# Mutating a nanobody against the UPF0386 protein TM5383_01118

## The starting design

The target is the UPF0386 protein TM5383_01118 from Rhodobacterales, possibly a single domain of it.

Target sequence: MNAHATAERSFPCDLIKSRHPLNISKHEQRVLHELALGGSIHHERGENGKIYAVTCFTRAGHVLADCTLDVFLRLRKRRLIRSQNGQPYRASAKGIKAVRAQLNQR

Starting nanobody (VHH), numbered sequentially along the chain: QVQLVETGGGLVQTGGSLRLSCKASGRIFLAYSMGWFRQAPGKERDFVAKIGMQGRYTTYADSVKGRFTISRDNASNMVYLLMNNLKPEDTAVYYCAALSIGDVTITNPRDFDYWGQGTQVTVSS

Predicted starting complex, target first:
Amino acid sequence: MNAHATAERSFPCDLIKSRHPLNISKHEQRVLHELALGGSIHHERGENGKIYAVTCFTRAGHVLADCTLDVFLRLRKRRLIRSQNGQPYRASAKGIKAVRAQLNQR
Amino acid sequence: QVQLVETGGGLVQTGGSLRLSCKASGRIFLAYSMGWFRQAPGKERDFVAKIGMQGRYTTYADSVKGRFTISRDNASNMVYLLMNNLKPEDTAVYYCAALSIGDVTITNPRDFDYWGQGTQVTVSS
């Protein structure tokens, strides 16, 4: 656990396993929330093998404009989203926890 | 489930121009790269052109570079192939196709997921 002593009637987190809490922006949180609900991020790689374009779809099939390429790259760098074998990206377990932590602070 | 319908084929003289259209229906058109292929009598289905989901990358077969232009209109779910300076060897059935894997280097027809029924283009000499 470990969080921490505590101090407080509140949390320590469960930041769990990390000394630094994840800091995600509003756009990143909206994207992660939609992925947790069943959305996906589709990507396209260019000739150099790098992803040059992404489109995030909600479960209902609507485009979520918050998911710019920059937002996608930050989410991937922090391992908040995952892909298997070139398939569309989904939220990782870490990403789902990050969404829940943000919601609990409201 | 994407359904693709080609239109715009026909008979044209050598040196002429023609624009093919492909209407995509179904969900998530933006999630697909789109391509054109062609098949002449007695030949295999050959790659012609491909455009990425955002429209930024285009790829052309060497035989059509500089003469053909692929484009897409994502607001109307349309893909186009503008064919200029047509030659008799361009005579074929032209197919619109959709690819769900996001890699601009994929041009093999076996890798494409959805296909239209084709439209005939005949270039007379």
């Amino acid at each position: 656990m470990n969080a921490h002593a505590t101090a407080e009637r509140s949390f320590p987190c469960d930041l769990i396993k990390s000394r630094h809490p994840l800091n995600i922006s509003k756009h990143e949180q909206r994207v992660l929330h939609e992925l947790a609900l069943g959305g996906s991020i589709h990507h396209e790689r260019g000739e150099n093998g790098k992803i040059y374009a992404v489109t995030c779809f909600t479960r209902a099939g609507h485009v979520l404009a918050d998911c710019t390429l920059d937002v996608f790259l930050r989410l991937r760098k922090r391992r908040l989203i995952r892909s298997q074998n070139g398939q569309p990206y989904r939220a990782s377990a870490k990403g789902i926890k990050a969404v829940r932590a943000q919601l609990n602070q409201r | 489930q994407v359904q693709l319908v080609e239109t715009g084929g026909g008979l044209v003289q050598t040196g002429g121009s023609l624009r093919l259209s492909c209407k995509a229906s179904g969900r998530i058109f933006l999630a697909y790269s789109m391509g054109w292929f062609r098949q002449a009598p007695g030949k295999e289905r050959d790659f012609v052109a491909k455009i990425g989901m955002q429209g930024r990358y285009t790829t052309y077969a060497d035989s059509v570079k500089g003469r053909f232009t692929i484009s897409r209109d994502n607001a109307s779910n349309m893909v186009y192939l503008l064919m200029n300076n047509l030659k008799p060897e361009d005579t074929a059935v032209y197919y619109c196709a959709a690819l769900s894997i996001g890699d601009v280097t994929i041009t093999n027809p076996r890798d494409f997921d959805y296909w239209g029924q084709g439209t005939q283009v005949t270039v007379s000499s």

Every structure and binding effect here is computed, and none is measured.

In the nanobody's CDR1, I28, L30 and A31 rest on target F57, and S33 hydrogen-bonds to target E44. In CDR2, M53 forms a backbone hydrogen bond to target E44, Q54 hydrogen-bonds to target V54 and T55, and Y57 lies against target Y52. In CDR3, G102 and V104 pair backbone to backbone with target R45, and V104 and T105 touch the loop at target E47. All mutations are in the nanobody, and each round starts from the best design so far.

## The three CDRs along the target's strands

Round 1 makes I28K in CDR1, which is predicted to boost binding. Lysine keeps isoleucine's contact with target F57, plausibly laying its long chain on the ring with the charge in solvent. In CDR2, Y57 gains a hydrogen bond to target E47, though the link to the mutation is unclear. K28 is carried forward.

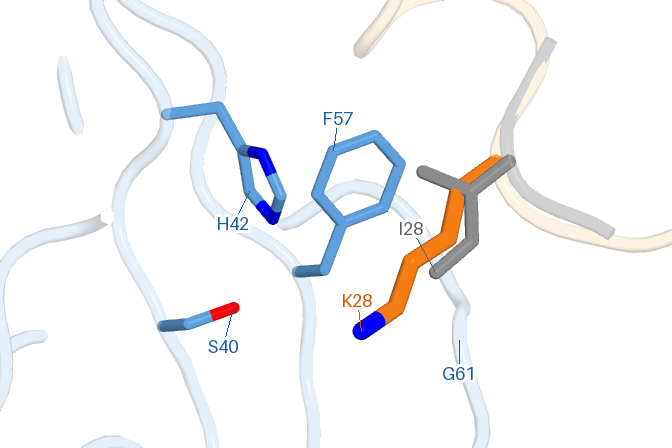
I28K beside target S40, H42, F57 and G61, with the old side chain gray, the new one orange and target residues blue. Throughout, dashed lines are the polar contacts of just the one model drawn; the text follows the consensus of the predictions, so the two can differ.

Round 2 combines L30G, M53L and D103S, and predicted affinity falls sharply. G30 gives up most of the contact with target F57. L53 keeps its hold on target E44 but trades H43, A53 and V54 for H42, while S103 stays as peripheral as the aspartate. The hydrogen bond from Y57 to target E47 also goes. Thinner packing may be the cause, but no one mutation can be blamed, and all are dropped.

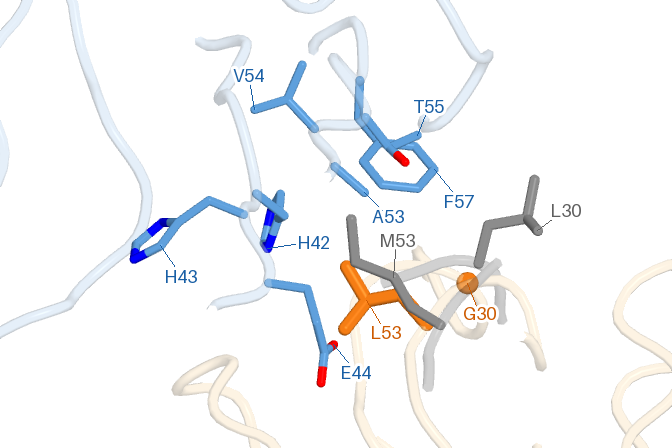
M53L and L30G with target H42, H43, E44, A53, V54, T55 and F57.

Round 3 tries G102H in CDR3 and underperforms badly in silico. Histidine keeps the backbone bond to target R45 and adds contact with H43 and E44. However, V104 loses target E44, T105 loses target E47, and Y57 loses its hydrogen bond. A side chain here seems to disturb the loop's seating, so glycine stays.

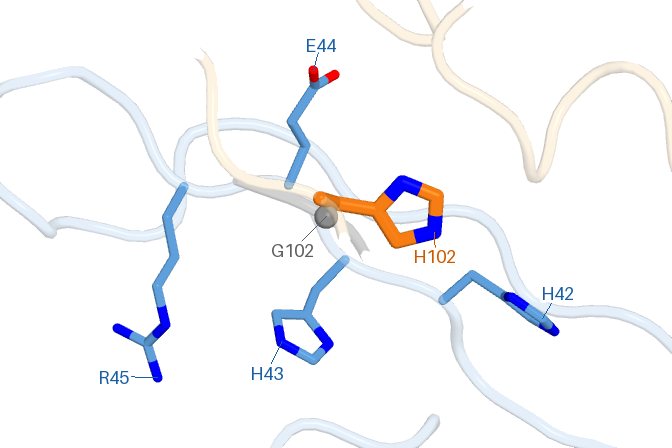
G102H with target H42, H43, E44 and R45.

Round 4 brings L30V, M53I and V104W, together inferior by the score. V30 only grazes target F57, and I53 loses target H43 and V54. W104 bonds to the backbone of target G46 but gives up valine's pairing with R45. New contacts at target G61 and G86 apparently do not make up for these losses, and the set is discarded.

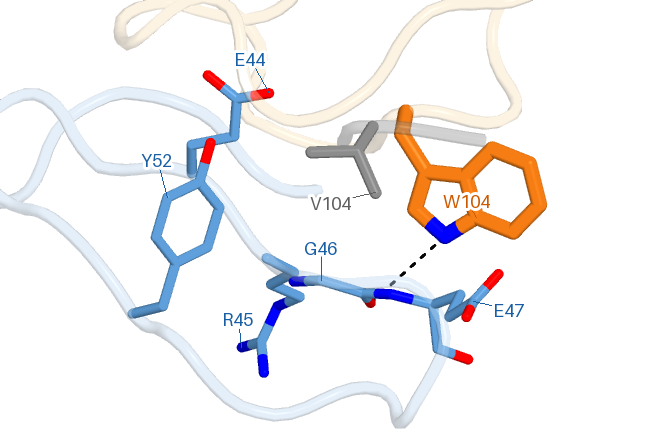
V104W with target E44, R45, G46, E47 and Y52.

In round 5, K28N, M53L and V104I are predicted to diminish binding severely. The original residues touch target F57, E44 and R45, respectively. The mutant cannot be placed reliably on the target, so contacts offer no explanation, and it is set aside.

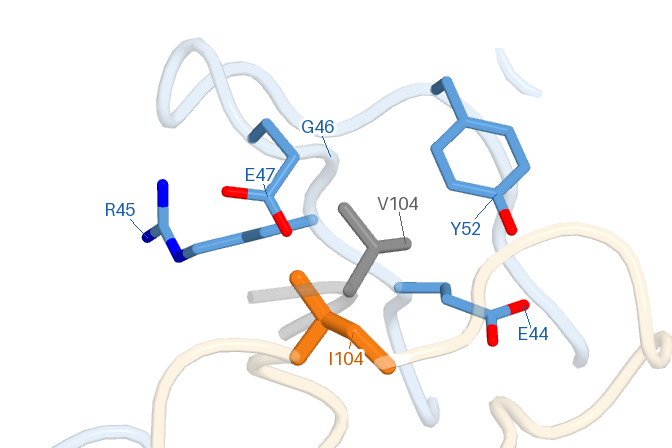
V104I with target E44, R45, G46, E47 and Y52.

## CDR1 at target F57

Round 6 tests K28R, and predicted affinity is essentially unchanged. Arginine covers target F57 as lysine does and adds a hydrogen bond to the backbone of target T58, with no evident benefit. Either long, positive side chain appears to serve, and K28 stays.

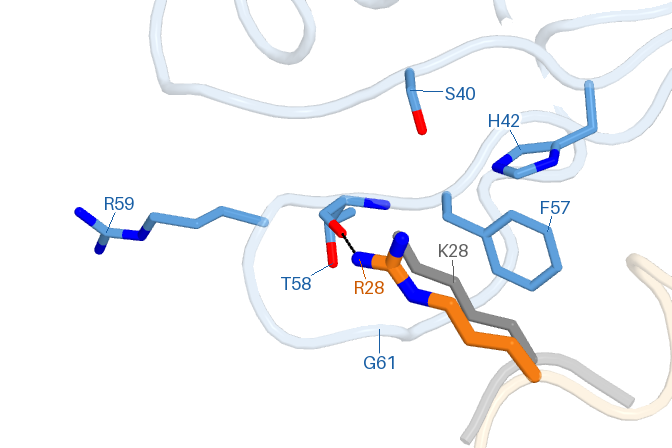
K28R with target S40, H42, F57, T58, R59 and G61.

Round 7 makes K28N alone, which is expected to hurt. The shorter, neutral asparagine merely brushes target F57 and G61, suggesting that reach, charge or both matter here. The loss is smaller than in round 5, so M53L, V104I or both probably contributed there. Lysine is retained.

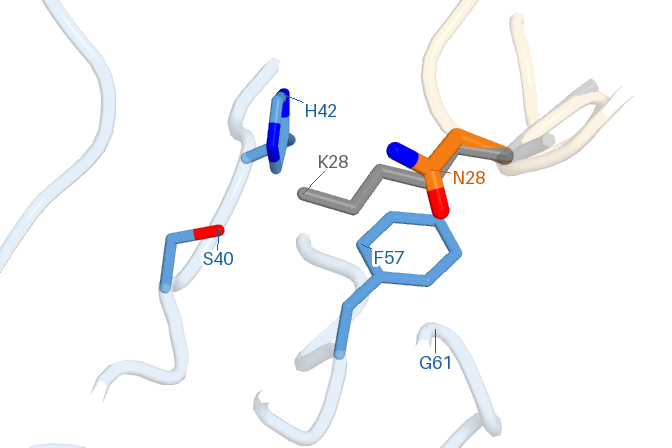
K28N with target S40, H42, F57 and G61.

## CDR2 and CDR3 around target E44 to Y52

With Y57G in round 8, predicted affinity falls. The CDR2 tyrosine packs against target E47 and Y52 and hydrogen-bonds to E47, whereas glycine leaves only a faint touch on Y52. V104 also loses target E44. The ring appears to help fill this part of the interface, and it is kept.

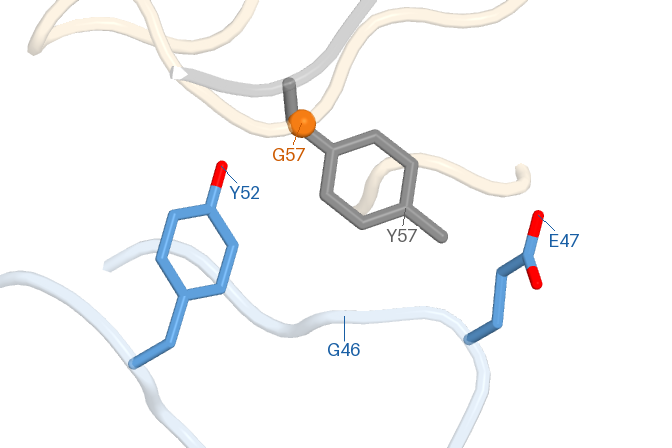
Y57G with target G46, E47 and Y52.

Round 9 introduces V104E, which is far inferior by the score. Valine sits among target E44, R45, G46, E47 and Y52, while the glutamate variant has no dependable pose. A negative charge near two target glutamates is a likely cause, though no contacts confirm it. V104 remains.

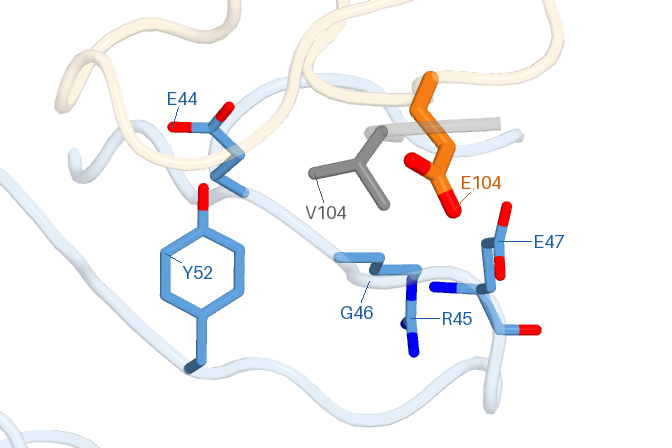
V104E with target E44, R45, G46, E47 and Y52.

Round 10 combines L30R, M53K and S100T, and outperforms the best design so far in silico. K53 keeps the backbone bond to target E44 and adds a hydrogen bond to the backbone of H43. Its positive charge may also suit the glutamate. T100 reaches target P88, where serine had no steady contact, while R30 only skims target F57 and its neighbours. Q54 shifts its hydrogen bonding from target V54 to E44, and Y57 loses its bond to target E47. The credit cannot be divided, and all three mutations are carried forward.

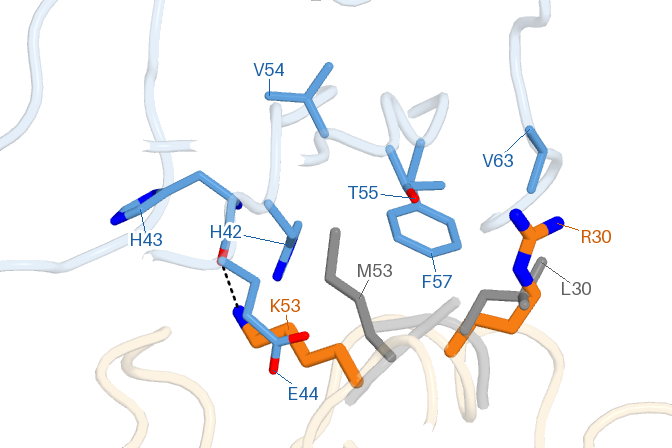
M53K and L30R with target H42, H43, E44, V54, T55, F57 and V63.

In round 11, Q54L, T100K and I101Y are expected to hurt greatly. They replace residues that touch target E44, Y52 and A53 in CDR2, and target P88 and G86 in CDR3. No trustworthy complex emerges to show which loss matters, and none of the three is kept.

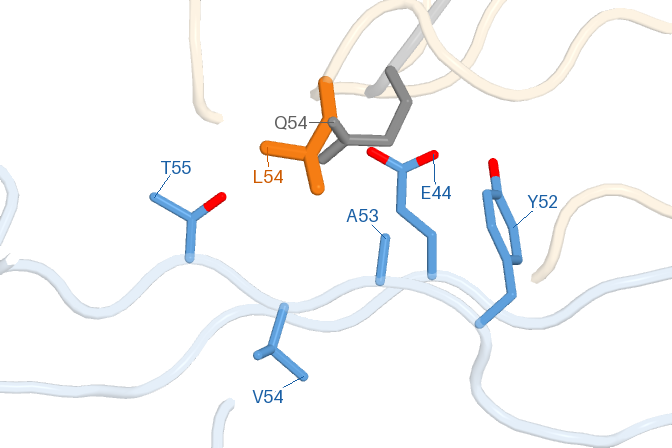
Q54L with target E44, Y52, A53, V54 and T55.

Round 12 tries Y57W, which is predicted to diminish binding. Tryptophan touches the same target residues as tyrosine, G46, E47 and Y52, so the contacts do not explain the drop. With glycine also inferior, tyrosine may simply be the closest fit, and it stays.

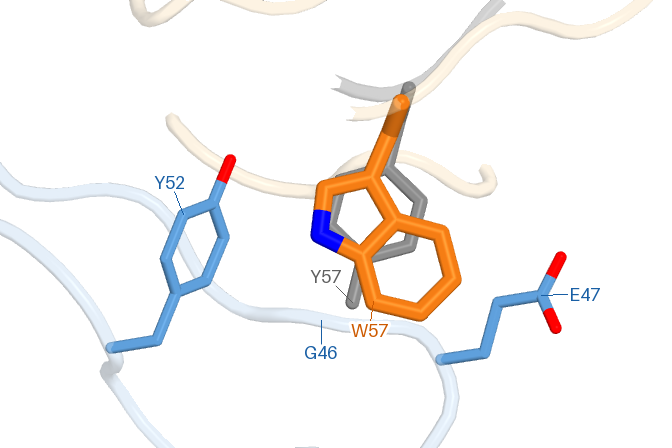
Y57W with target G46, E47 and Y52.

V104L, in round 13, leaves the score about level. At this stage valine packs on target G46 and E47, and leucine does the same. The site seems to accept this modestly larger aliphatic group without rewarding it, so valine is retained.

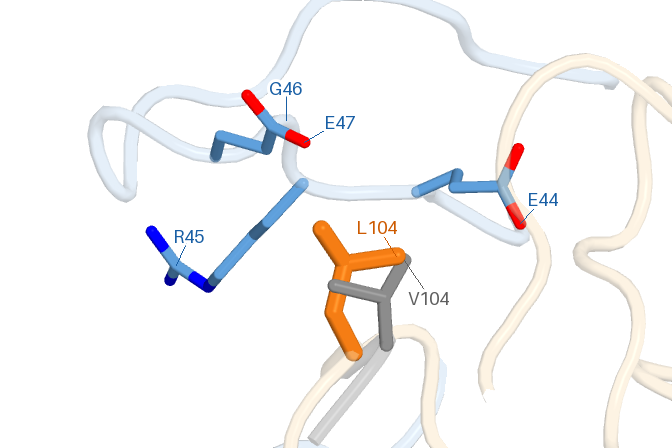
V104L with target E44, R45, G46 and E47.

## CDR3 between target R45 and the G86 loop

Round 14 makes R27Q, Y57P and G102N, and predicted affinity falls steeply. Beforehand, R27 in CDR1 hydrogen-bonds to target H62, Y57 covers target G46, E47 and Y52, and G102 pairs with target R45. The mutant has no reliable pose and is dropped. Other substitutions at nanobody positions 57 and 102 are already unfavorable, but the shares here are unknown.

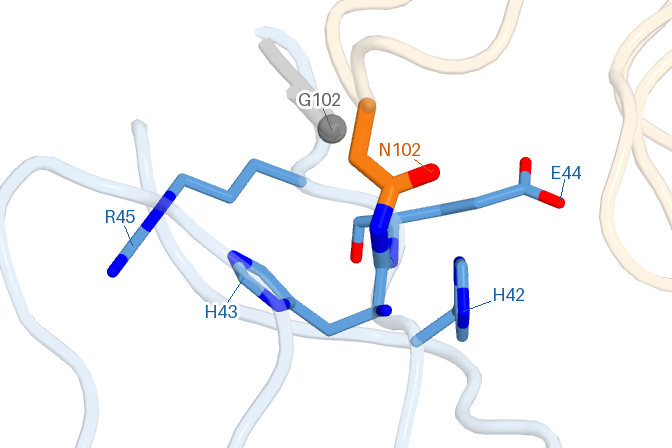
G102N with target H42, H43, E44 and R45.

Round 15 tests G102D, which underperforms by a wide margin in silico. Aspartate packs on target H43, E44 and R45 and forms hydrogen bonds to the backbones of R45 and G86. Yet the original backbone pairing with R45 is gone, and V104 loses target E47. As with histidine, added contacts seem to come at the cost of the loop's fit. Glycine stays.

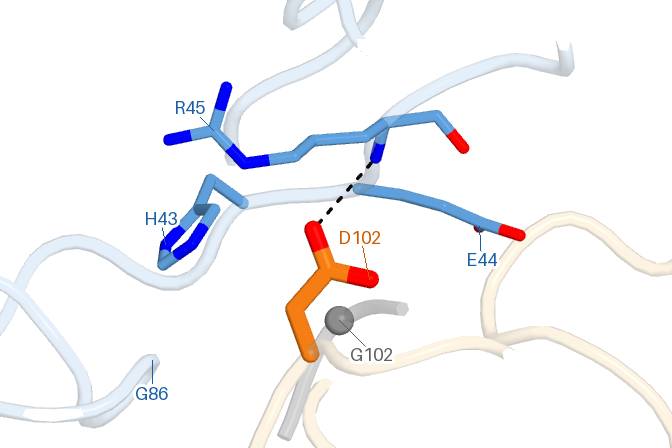
G102D with target H43, E44, R45 and G86.

Round 16 makes I101Y alone, and it is expected to hurt considerably. Both side chains touch target G86, so contacts give no reason, although a rigid ring may be too bulky beside this loop. This mutation could account for much of the loss in round 11. It is not kept.

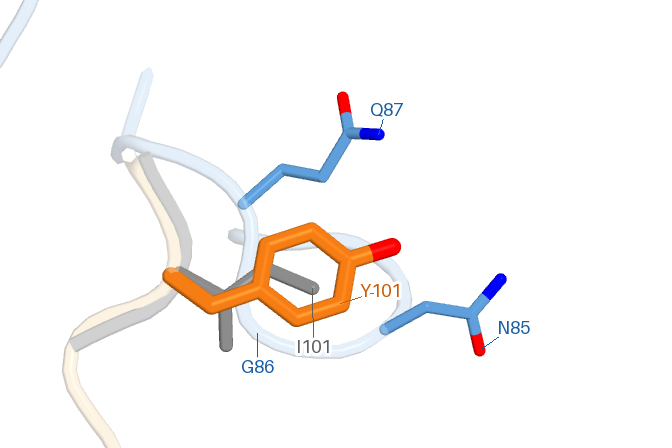
I101Y with target N85, G86 and Q87.

Round 17 makes I101L, which is superior by the score. Leucine keeps the contact with target G86 and extends it to Q87. Branching farther from the backbone than isoleucine, it may follow the loop more closely without tyrosine's bulk. L101 is carried forward.

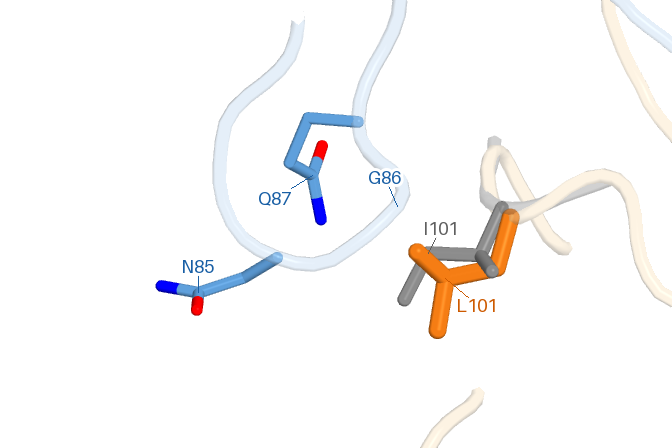
I101L with target N85, G86 and Q87.

## The resulting complex

The best design overall carries I28K, L30R, M53K, S100T and I101L. It is far superior to the start by the score, and its interface is predicted with confidence.

Its sequence: QVQLVETGGGLVQTGGSLRLSCKASGRKFRAYSMGWFRQAPGKERDFVAKIGKQGRYTTYADSVKGRFTISRDNASNMVYLLMNNLKPEDTAVYYCAALTLGDVTITNPRDFDYWGQGTQVTVSS

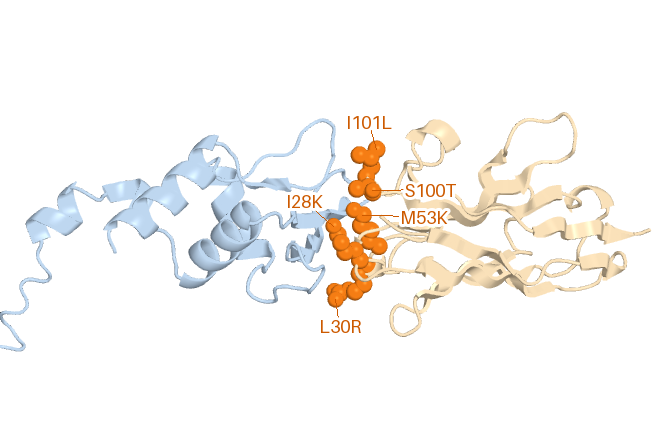
The whole complex, with the target pale blue, the nanobody pale orange and side chains that differ from the start as orange spheres.

## What this target wants from a binder

The predictions favor an interface centred on backbone hydrogen bonds, from K53 and Q54 to target E44 and from G102 and V104 to target R45. Nanobody position 102 does best as glycine and 104 as valine or leucine. Lysine at 53 and threonine at 100 appear useful, though they are tested only together and alongside R30.

Around this centre, the predictions favor lysine or arginine at 28 over target F57, tyrosine at 57 against target G46, E47 and Y52, and leucine at 101 on target G86 and Q87.

They disfavor histidine or aspartate at 102, glutamate at 104, tyrosine at 101, asparagine at 28, and glycine or tryptophan at 57. Extra contacts alone are a poor guide, especially when they come with a loss of CDR3's existing hold on target E44 to E47.